Notebook: mutations in a minibinder against an RNA-binding protein

The target is an RNA-binding protein from Cytophagales, possibly one domain of it.

Target sequence: MEKFTLQKDEDFIQLNDLMKVLNWVGSGGEAKQIILSEQVTVNGSIEMRVRRKLHSGDKVQWGDLSAEIS

Starting binder, the first reference: SVEEMKRELRELIARRAREYPGVMKSFLKYLRPVANAKSEAERMRRNKRLNKFIDGLPERLREEFEQFLDHFMGDDLVAYLEYYIREAEKARQ

Co-folded model of the target and the binder:
């Protein structure tokens, strides 16, 4: 499981942005397609909101890839 | 279906452009720089301004605008906003 640390003074990162920053995908379009296809979970539940705000403590999973926000 | 949902969202854009032209113009103002960003870092900085605008809207509009952003590519959404804002202006003349 990767750990992603929010920038100082940032309260969240968007799900699509996280996937790009972690290099899970090559583009925002790829992230969107994957998320809308019900392939991503946040805290164990399928998430379809492309711009879902992820806060400290949230856990994201896509197949064998996973990350925790800190 | 996806086609029906997208059609409904476009119709909603058209309706909001008639009802709230100022709000829709502001949405376009903050969206266009995000869509036109030349780097990911620039896009993310500009996206913060767009998010602040969205977060300041009444709940119903905020939810609708998030749906627009989730389901359309940025260039497509800019084009829909430009078109429907212009059509709404023509209808008032």
């Amino acid at each position: 499981m990767e750990k992603f640390t929010l920038q100082k003074d940032e309260d969240f990162i968007q799900l699509n942005d996280l996937m790009k920053v972690l290099n899970w995908v090559g583009s925002g379009g790829e992230a969107k397609q994957i998320i809308l296809s019900e392939q991503v979970t946040v805290n164990g539940s399928i998430e379809m909101r492309v711009r879902r705000k992820l806060h400290s403590g949230d856990k994201v999973q896509w197949g064998d890839l996973s990350a925790e926000i800190s | 279906s996806v086609e029906e949902m997208k059609r409904e969202l476009r119709e909603l854009i058209a309706r909001r452009a008639r009802e709230y032209p100022g709000v829709m113009k502001s949405f376009l103002k903050y969206l266009r720089p995000v869509a036109n960003a030349k780097s990911e870092a620039e896009r993310m900085r500009r996206n913060k301004r767009l998010n602040k605008f969205i977060d300041g809207l009444p709940e119903r509009l905020r939810e609708e605008f998030e749906q627009f952003l989730d389901h359309f590519m940025g260039d497509d959404l800019v084009a829909y906003l430009e078109y429907y804002i212009r059509e709404a202006e023509k209808a008032r003349q």

All structures here are computed models, and every change in binding is a prediction, not a measurement.

1. The first mutant carries E to Q at position 66 and M to G at position 73. In the reference, the binder's E66, on helix 4, forms a salt bridge with the target's R51; M73, in the loop that follows, makes only passing contact with the target's G29 and K32. Should the binder carry both mutations, its affinity for the target is predicted to fall sharply. The reference stays. The model finds no dependable placement for either new residue. Glutamine is neutral, so it probably cannot replace the charge pairing with R51, but the share owed to M73G is unknown.

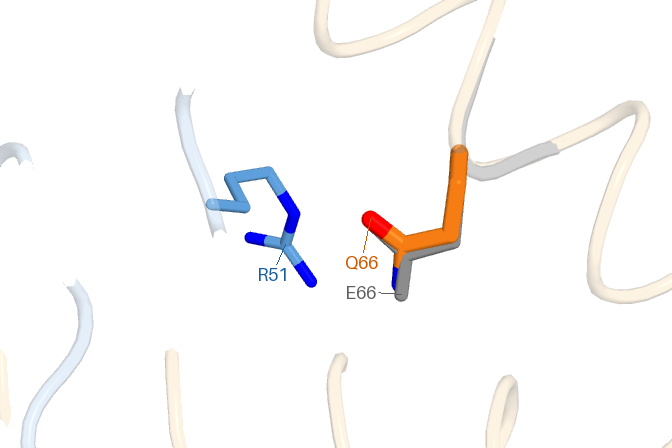
Close-up of E66Q laid onto the earlier design's pose, with the old side chain in gray, the new one in orange and the target's R51 in blue. Here and below, any dashes link polar atoms that lie close in one sampled model; a bond that most other predictions lack is treated as absent in the text.

2. This mutant combines N to S at position 47 with H to Y at position 71. The binder's N47, on helix 3, hydrogen-bonds to the target's Q14 and R51, while H71, on helix 4, rests against the target's L36. Predicted affinity after N47S and H71Y stands below that of the reference, which is kept. The new contacts cannot be read with confidence. Serine is shorter than asparagine and lacks its amide, so it may fail to reach the same partners.

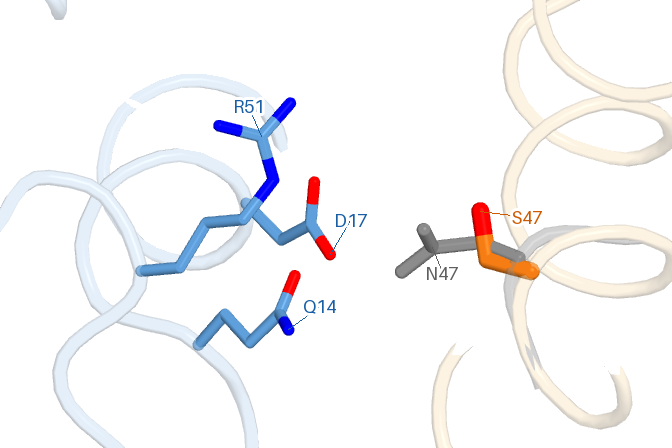
Close-up of N47S, with the target's Q14, D17 and R51.

3. Here F becomes M at position 68 and H becomes Y at position 71, both on helix 4. The binder's F68 has no lasting contact with the target; H71 lies against the target's L36. F68M and H71Y together are expected to raise affinity for the target by a large margin, and both mutations pass into the new reference. Y71 still covers L36, M68 still touches nothing steadily, and the binder's D70 now also packs against the target's R49. Tyrosine's larger aromatic side chain may cover L36 better, though the contacts do not account for so large a gain. H71Y was also in the previous mutant, so the two differ only in N47S and F68M.

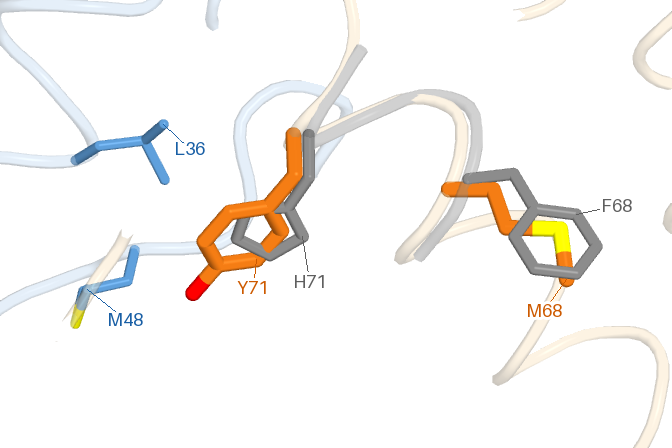
Close-up of H71Y and F68M, with the target's L36 and M48.

4. The mutations are L to D at position 69, on helix 4, and F to I at position 72, in the loop after it. In the reference, the side chain of L69 packs against the target's R51, and the backbones of L69 and F72 both hydrogen-bond to the target's K32. Following L69D and F72I, this binder is predicted to bind the target much less tightly, so the reference holds. No reliable contacts emerge for D69 or I72. Aspartate is shorter and charged, and probably cannot supply leucine's nonpolar packing.

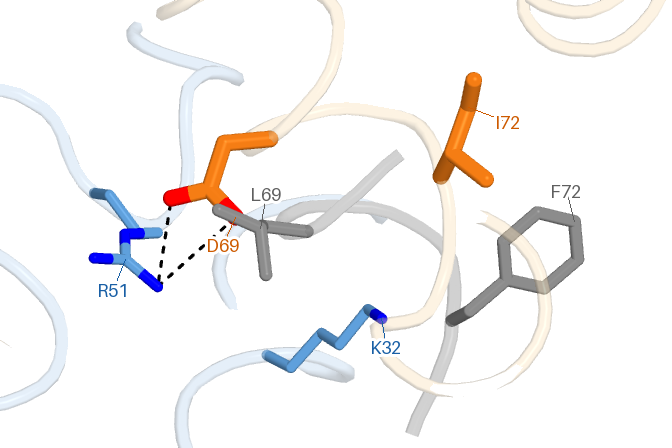
Close-up of L69D and F72I, with the target's K32 and R51.

5. Next come N to A at position 51, on helix 3, and E to R at position 66, on helix 4. The binder's N51 hydrogen-bonds to the target's Q14 and R51, and E66 forms a salt bridge with that same R51. Once N51A and E66R are introduced, the binder becomes a much weaker one by prediction, and the reference is unchanged. The model leaves both new residues unplaced. Alanine cannot make the side-chain hydrogen bonds, and arginine would set positive charge against positive charge at R51; either could explain the loss.

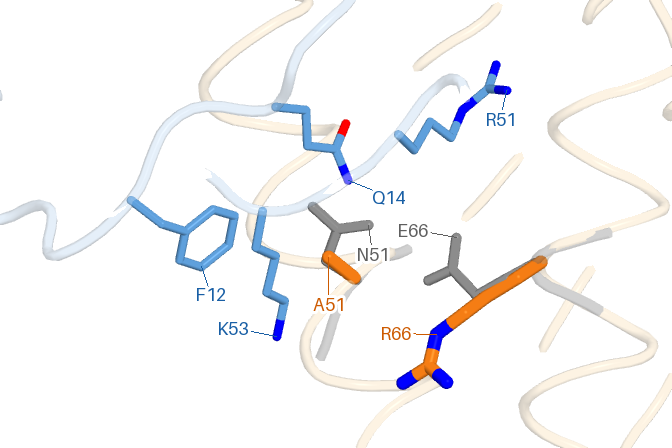
Close-up of N51A and E66R, with the target's F12, Q14, R51 and K53.

6. Two tyrosines enter: L to Y at position 69 and F to Y at position 72. The binder's L69 packs on the target's R51, and both residues hydrogen-bond to the target's K32 through their backbones. Should the binder carry L69Y and F72Y, its affinity for the target is predicted to fall a long way. The reference remains. Neither tyrosine settles into a trustworthy position. The likelier burden is at position 69, where tyrosine is much bulkier than leucine and also polar, but the pair was not separated.

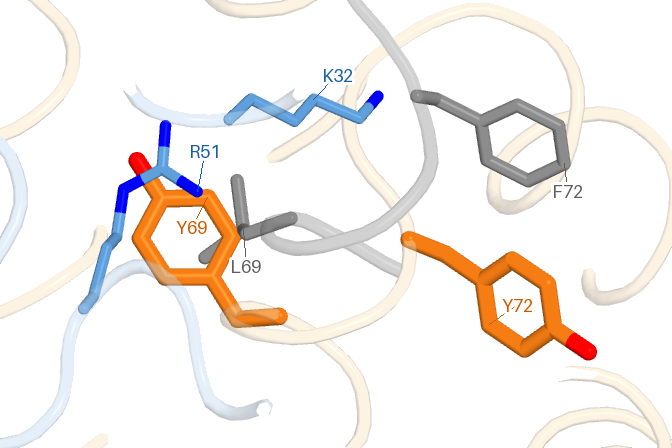
Close-up of L69Y and F72Y, with the target's K32 and R51.

7. This mutant has E to R at position 66 and D to E at position 70, both on helix 4. The binder's E66 pairs with the target's R51. D70 packs on the target's R49 and V50, and its side chain hydrogen-bonds to the backbone of V50 and R51. Predicted affinity after E66R and D70E stands far below that of the reference, which is retained. The contacts of R66 and E70 stay unresolved. E66R again brings like charge to R51, while glutamate keeps the acid of D70 but is longer, which may spoil the fit.

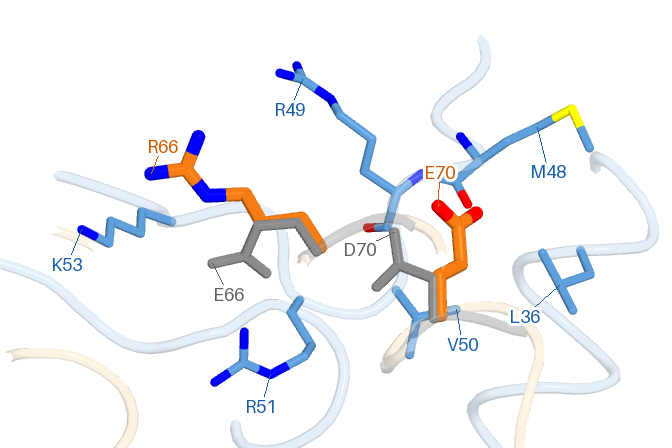
Close-up of D70E and E66R laid onto the earlier design's pose, with the target's L36, M48, R49, V50, R51 and K53.

8. The mutations are R to S at position 43, on helix 3, and M to W at position 73, in the loop. The binder's R43 forms a salt bridge with the target's D17 but lies near the like-charged K20; M73 packs on the target's G29. R43S and M73W are expected to lower affinity for the target greatly, so the reference stands. W73 covers G29, K32 and Q33, and the binder's M44 now leans on D17, from which E40 has moved away. S43 holds no steady contact. Losing the link from position 43 to D17 is a plausible cost, one the added tryptophan surface does not repay.

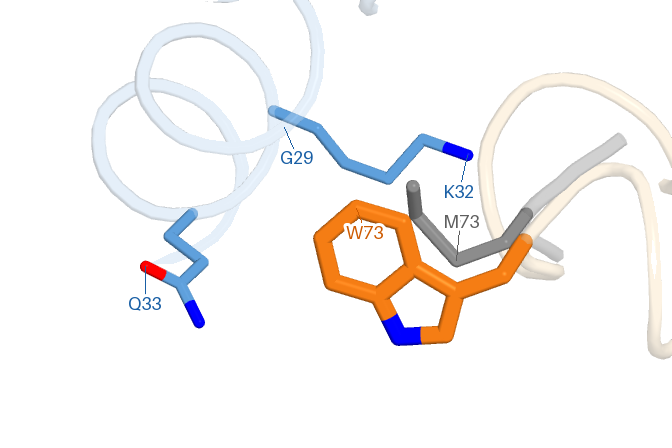
Close-up of M73W, with the target's G29, K32 and Q33.

9. Helix 3 takes both changes: E to K at position 40 and L to V at position 50. The binder's E40 forms a salt bridge with the target's K20, though it also sits near the like-charged D17; L50 just grazes the target's R51. Following E40K and L50V, this binder is predicted to bind the target far less tightly. The reference carries on. No firm contacts can be assigned to K40 or V50. Lysine at position 40 would turn attraction to K20 into repulsion, the more probable source of the loss.

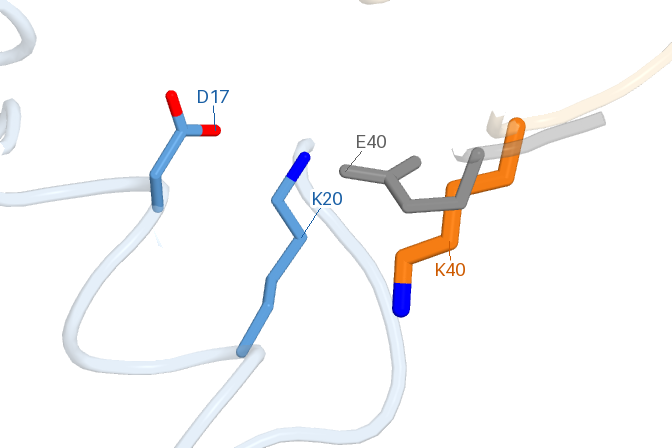
Close-up of E40K, with the target's D17 and K20.

10. E becomes R at position 40, on helix 3, and F becomes Y at position 72, in the loop. The binder's E40 pairs with the target's K20 and lies near D17; F72 hydrogen-bonds to the target's K32 through its backbone. Once E40R and F72Y are introduced, the binder becomes, by prediction, a much weaker one, and the reference is kept. The positions of both new residues are uncertain. As with lysine, arginine's positive charge should repel K20, and any attraction to D17 does not appear to compensate.

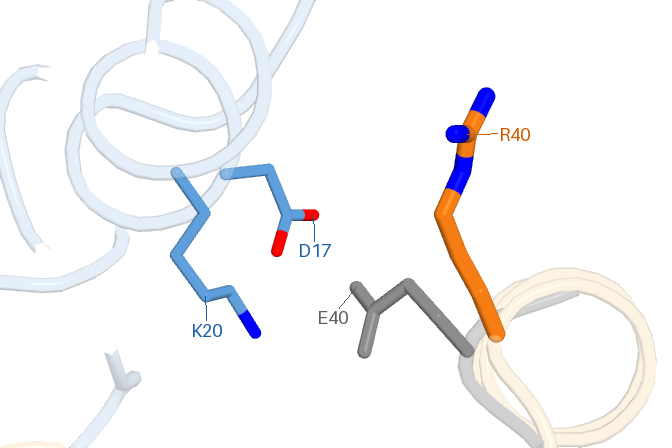
Close-up of E40R laid onto the earlier design's pose, with the target's D17 and K20.

11. On helix 4, E goes to G at position 66 and L to F at position 69. Both binder residues meet the target's R51, E66 by a salt bridge and L69 by packing; the backbone of L69 also hydrogen-bonds to the target's K32. Should the binder carry E66G and L69F, its affinity for the target is predicted to fall heavily, leaving the reference in place. The model gives no clear view of G66 or F69. Glycine has no side chain to pair with R51, and phenylalanine, though nonpolar, is bulkier than leucine.

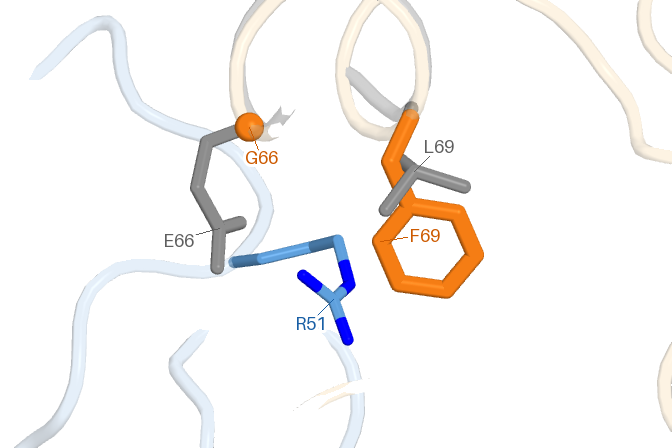
Close-up of L69F and E66G laid onto the earlier design's pose, with the target's R51.

12. Two asparagines on helix 3 become acids: N to D at position 47 and N to D at position 51. In the reference, each hydrogen-bonds to the target's Q14 and R51. Predicted affinity after N47D and N51D stands below that of the reference, which does not change. D47 keeps Q14 and gains a salt bridge with R51; D51 pairs with R51 and K53 but gives up Q14. The binder's E40 also packs on K20, and M44 on D17. Against these gains, D47 sits close to the target's D17, and repulsion between the two acids may be part of the cost.

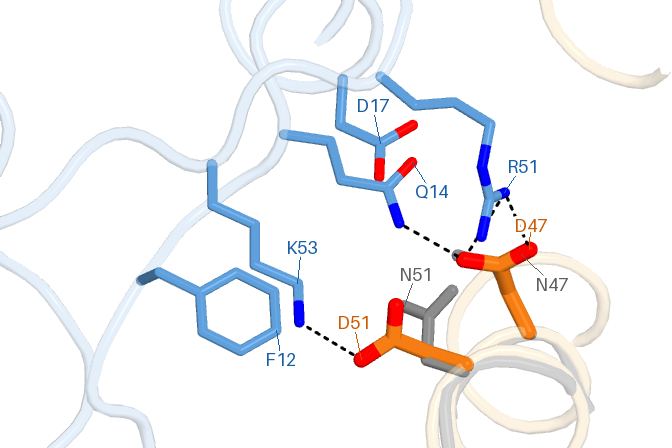
Close-up of N47D and N51D, with the target's F12, Q14, D17, R51 and K53.

13. Neighbors on helix 3 change: R to Y at position 43 and M to R at position 44. The binder's R43 has a salt bridge with the target's D17 but lies near the like-charged K20; M44 only brushes D17. R43Y and M44R are expected to raise affinity for the target, and both join F68M and H71Y in the new reference. Y43 hydrogen-bonds to D17 and packs on it, while R44 forms a salt bridge with the target's E10. The binder's K48 shifts its salt bridge from E10 to D9. The gain may come from removing like charge near K20 and adding a charge pair at E10, but the two mutations were not tested apart.

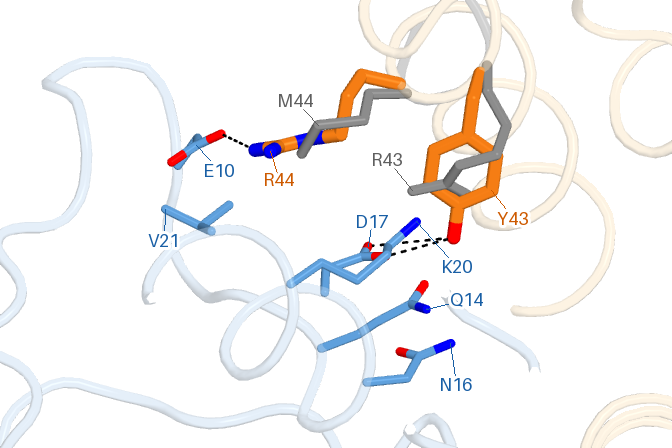
Close-up of R43Y and M44R, with the target's E10, N16, D17 and K20 among the residues drawn.

14. This mutant has R to Y at position 44, on helix 3, and F to Y at position 72, in the loop. The binder's R44 forms a salt bridge with the target's E10, and F72 hydrogen-bonds to K32 through its backbone. Following R44Y and F72Y, this binder is predicted to bind the target less tightly, so the reference is retained. Y72 keeps the backbone bond, and M73 now packs on K32. Y44 finds no lasting partner; K48 returns from D9 to E10, and E40 is no longer near D17. Losing arginine's charge opposite E10 is the likeliest reason.

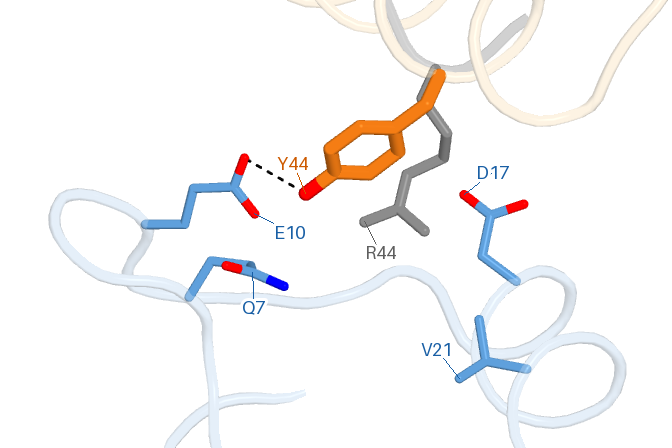
Close-up of R44Y, with the target's Q7, E10, D17 and V21.

15. Y turns to P at position 71, on helix 4, and F to Y at position 72, just beyond it. The binder's Y71 packs on the target's L36, and the backbone of F72 hydrogen-bonds to K32. Once Y71P and F72Y are introduced, the binder becomes a far weaker one by prediction. The reference is unaltered. Neither residue's new contacts can be trusted. Proline is smaller than tyrosine, lacks its aromatic ring and fits poorly within a helix, so cover over L36 is probably lost.

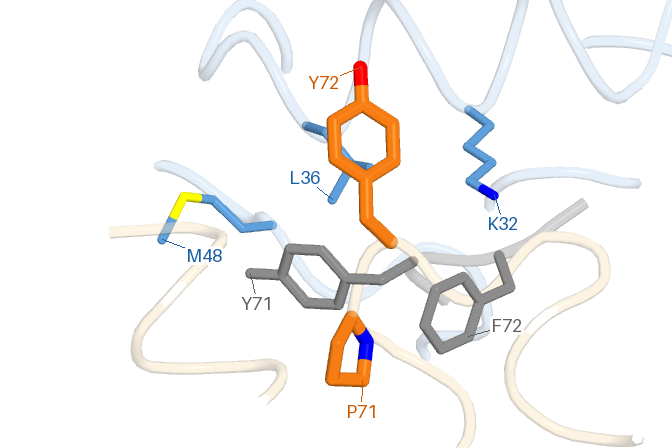
Close-up of Y71P and F72Y, with the target's K32, L36 and M48.

16. The changes are N to R at position 47, on helix 3, and M to L at position 73, in the loop. The binder's N47 hydrogen-bonds to the target's Q14, and M73 packs on G29. Should the binder carry N47R and M73L, its affinity for the target is predicted to fall steeply, and the reference stays. The model cannot place R47 or L73 with any assurance. Arginine puts bulk and positive charge where a smaller, neutral side chain sat, a probable handicap; the effect of M73L remains open.

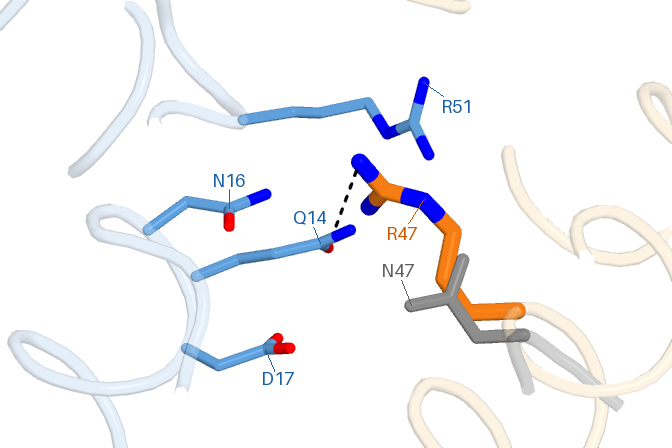
Close-up of N47R, with the target's Q14, N16, D17 and R51.

17. Two phenylalanines arrive: Y to F at position 43, on helix 3, and D to F at position 70, on helix 4. The binder's Y43 hydrogen-bonds to the target's D17 and packs on it. D70 packs on R49 and V50, and its side chain hydrogen-bonds to the backbone of V50 and R51. Predicted affinity after Y43F and D70F stands far below that of the reference, which is kept. The new contacts are unclear. Phenylalanine's side chain cannot hydrogen-bond, so polar links at both sites are probably lost.

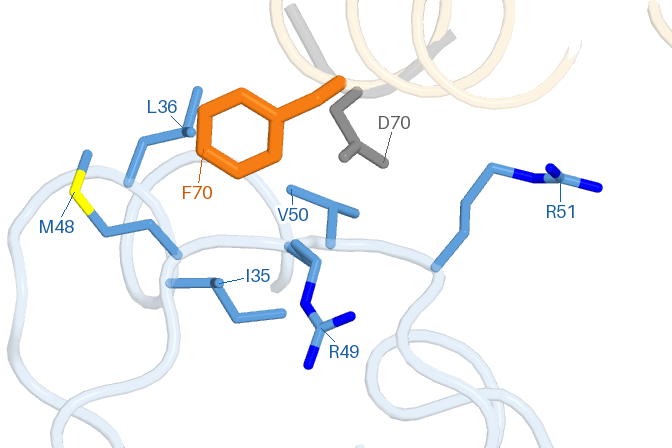
Close-up of D70F laid onto the earlier design's pose, with the target's R49, V50 and R51 among the residues drawn.

18. P becomes E at position 33, on helix 2, and N becomes D at position 47, on helix 3. The binder's P33 has no lasting contact with the target, while N47 hydrogen-bonds to Q14. P33E and N47D are expected to lower affinity for the target by a wide margin, so the reference holds. Neither acid has a dependable modelled position. D47 may again suffer from the nearby D17; the part played by P33E cannot be read from the contacts.

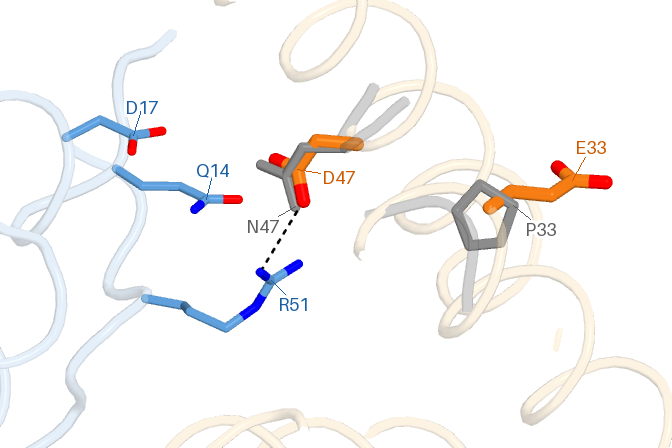
Close-up of N47D and P33E, with the target's Q14, D17 and R51.

19. Both mutations lie on helix 3: Y to L at position 43 and D to I at position 55. The binder's Y43 hydrogen-bonds to the target's D17 and packs on it, and D55 forms a salt bridge with the target's K53. Following Y43L and D55I, this binder is predicted to bind the target much less tightly, and the reference remains. The model commits to no contacts for L43 or I55. Both replacements are nonpolar, so neither the hydrogen bond to D17 nor the charge pair with K53 is likely to survive.

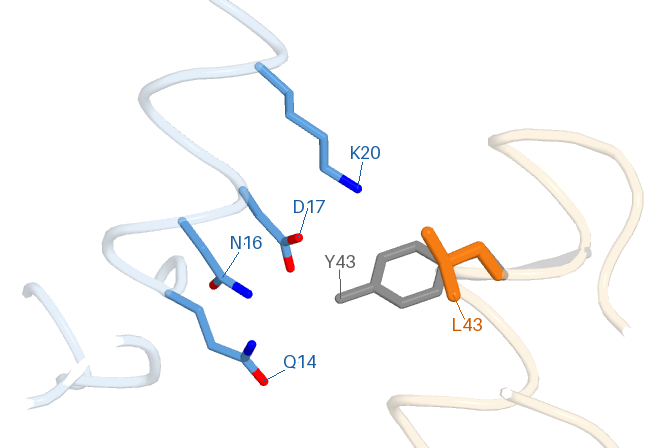
Close-up of Y43L laid onto the earlier design's pose, with the target's Q14, N16, D17 and K20.

The best design is therefore the mutant from paragraph 13, with R43Y, M44R, F68M and H71Y. It is predicted to bind far better than the starting binder, through a confidently modelled interface.

Final binder: SVEEMKRELRELIARRAREYPGVMKSFLKYLRPVANAKSEAEYRRRNKRLNKFIDGLPERLREEFEQMLDYFMGDDLVAYLEYYIREAEKARQ

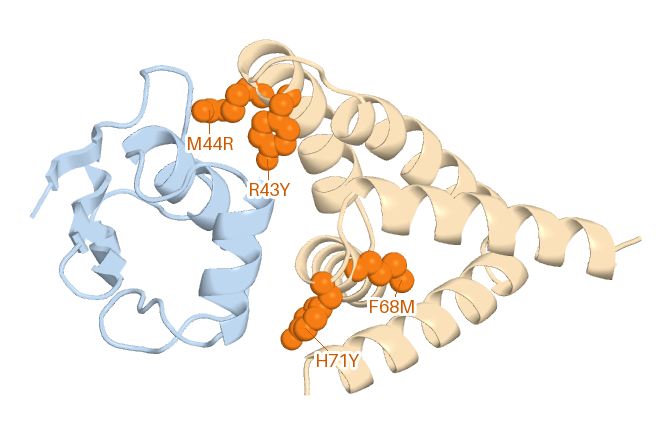
The whole final complex, with the target in pale blue, the binder in pale orange and the side chains that differ from the start as orange spheres.

What the predictions favor is a binder whose charges and polar groups match a mixed surface. On helix 3, position 40 should stay acidic to face the target's K20; both positive replacements accompany large predicted losses. Position 43 favors tyrosine, which both packs on and hydrogen-bonds to D17. Position 44 favors arginine opposite E10, and K48, never varied, also serves the acidic patch of D9 and E10. Positions 47 and 51 favor asparagine near Q14 and R51; acids there can gain salt bridges, yet the mutant carrying them is still predicted to be a weaker binder. D55 suits K53.

On helix 4, E66 answers R51, and neutral or positive substitutes are best avoided. Position 69 favors leucine over a charged or bulkier side chain. D70 appears to need both its acid and its short length. Position 71 favors tyrosine against L36. In the following loop, F72 works through its backbone, and Y72 can preserve that bond, so its side chain may matter less. M73 remains unsettled: glycine, tryptophan and leucine all appear in mutants with lower predicted affinity, but never alone.

That doubt extends throughout, because every mutant paired two mutations. The general advice from these predictions is to keep opposite charges facing each other, to avoid like charges near D17, K20 and R51, and not to count on added contact area to make up for a lost polar partner.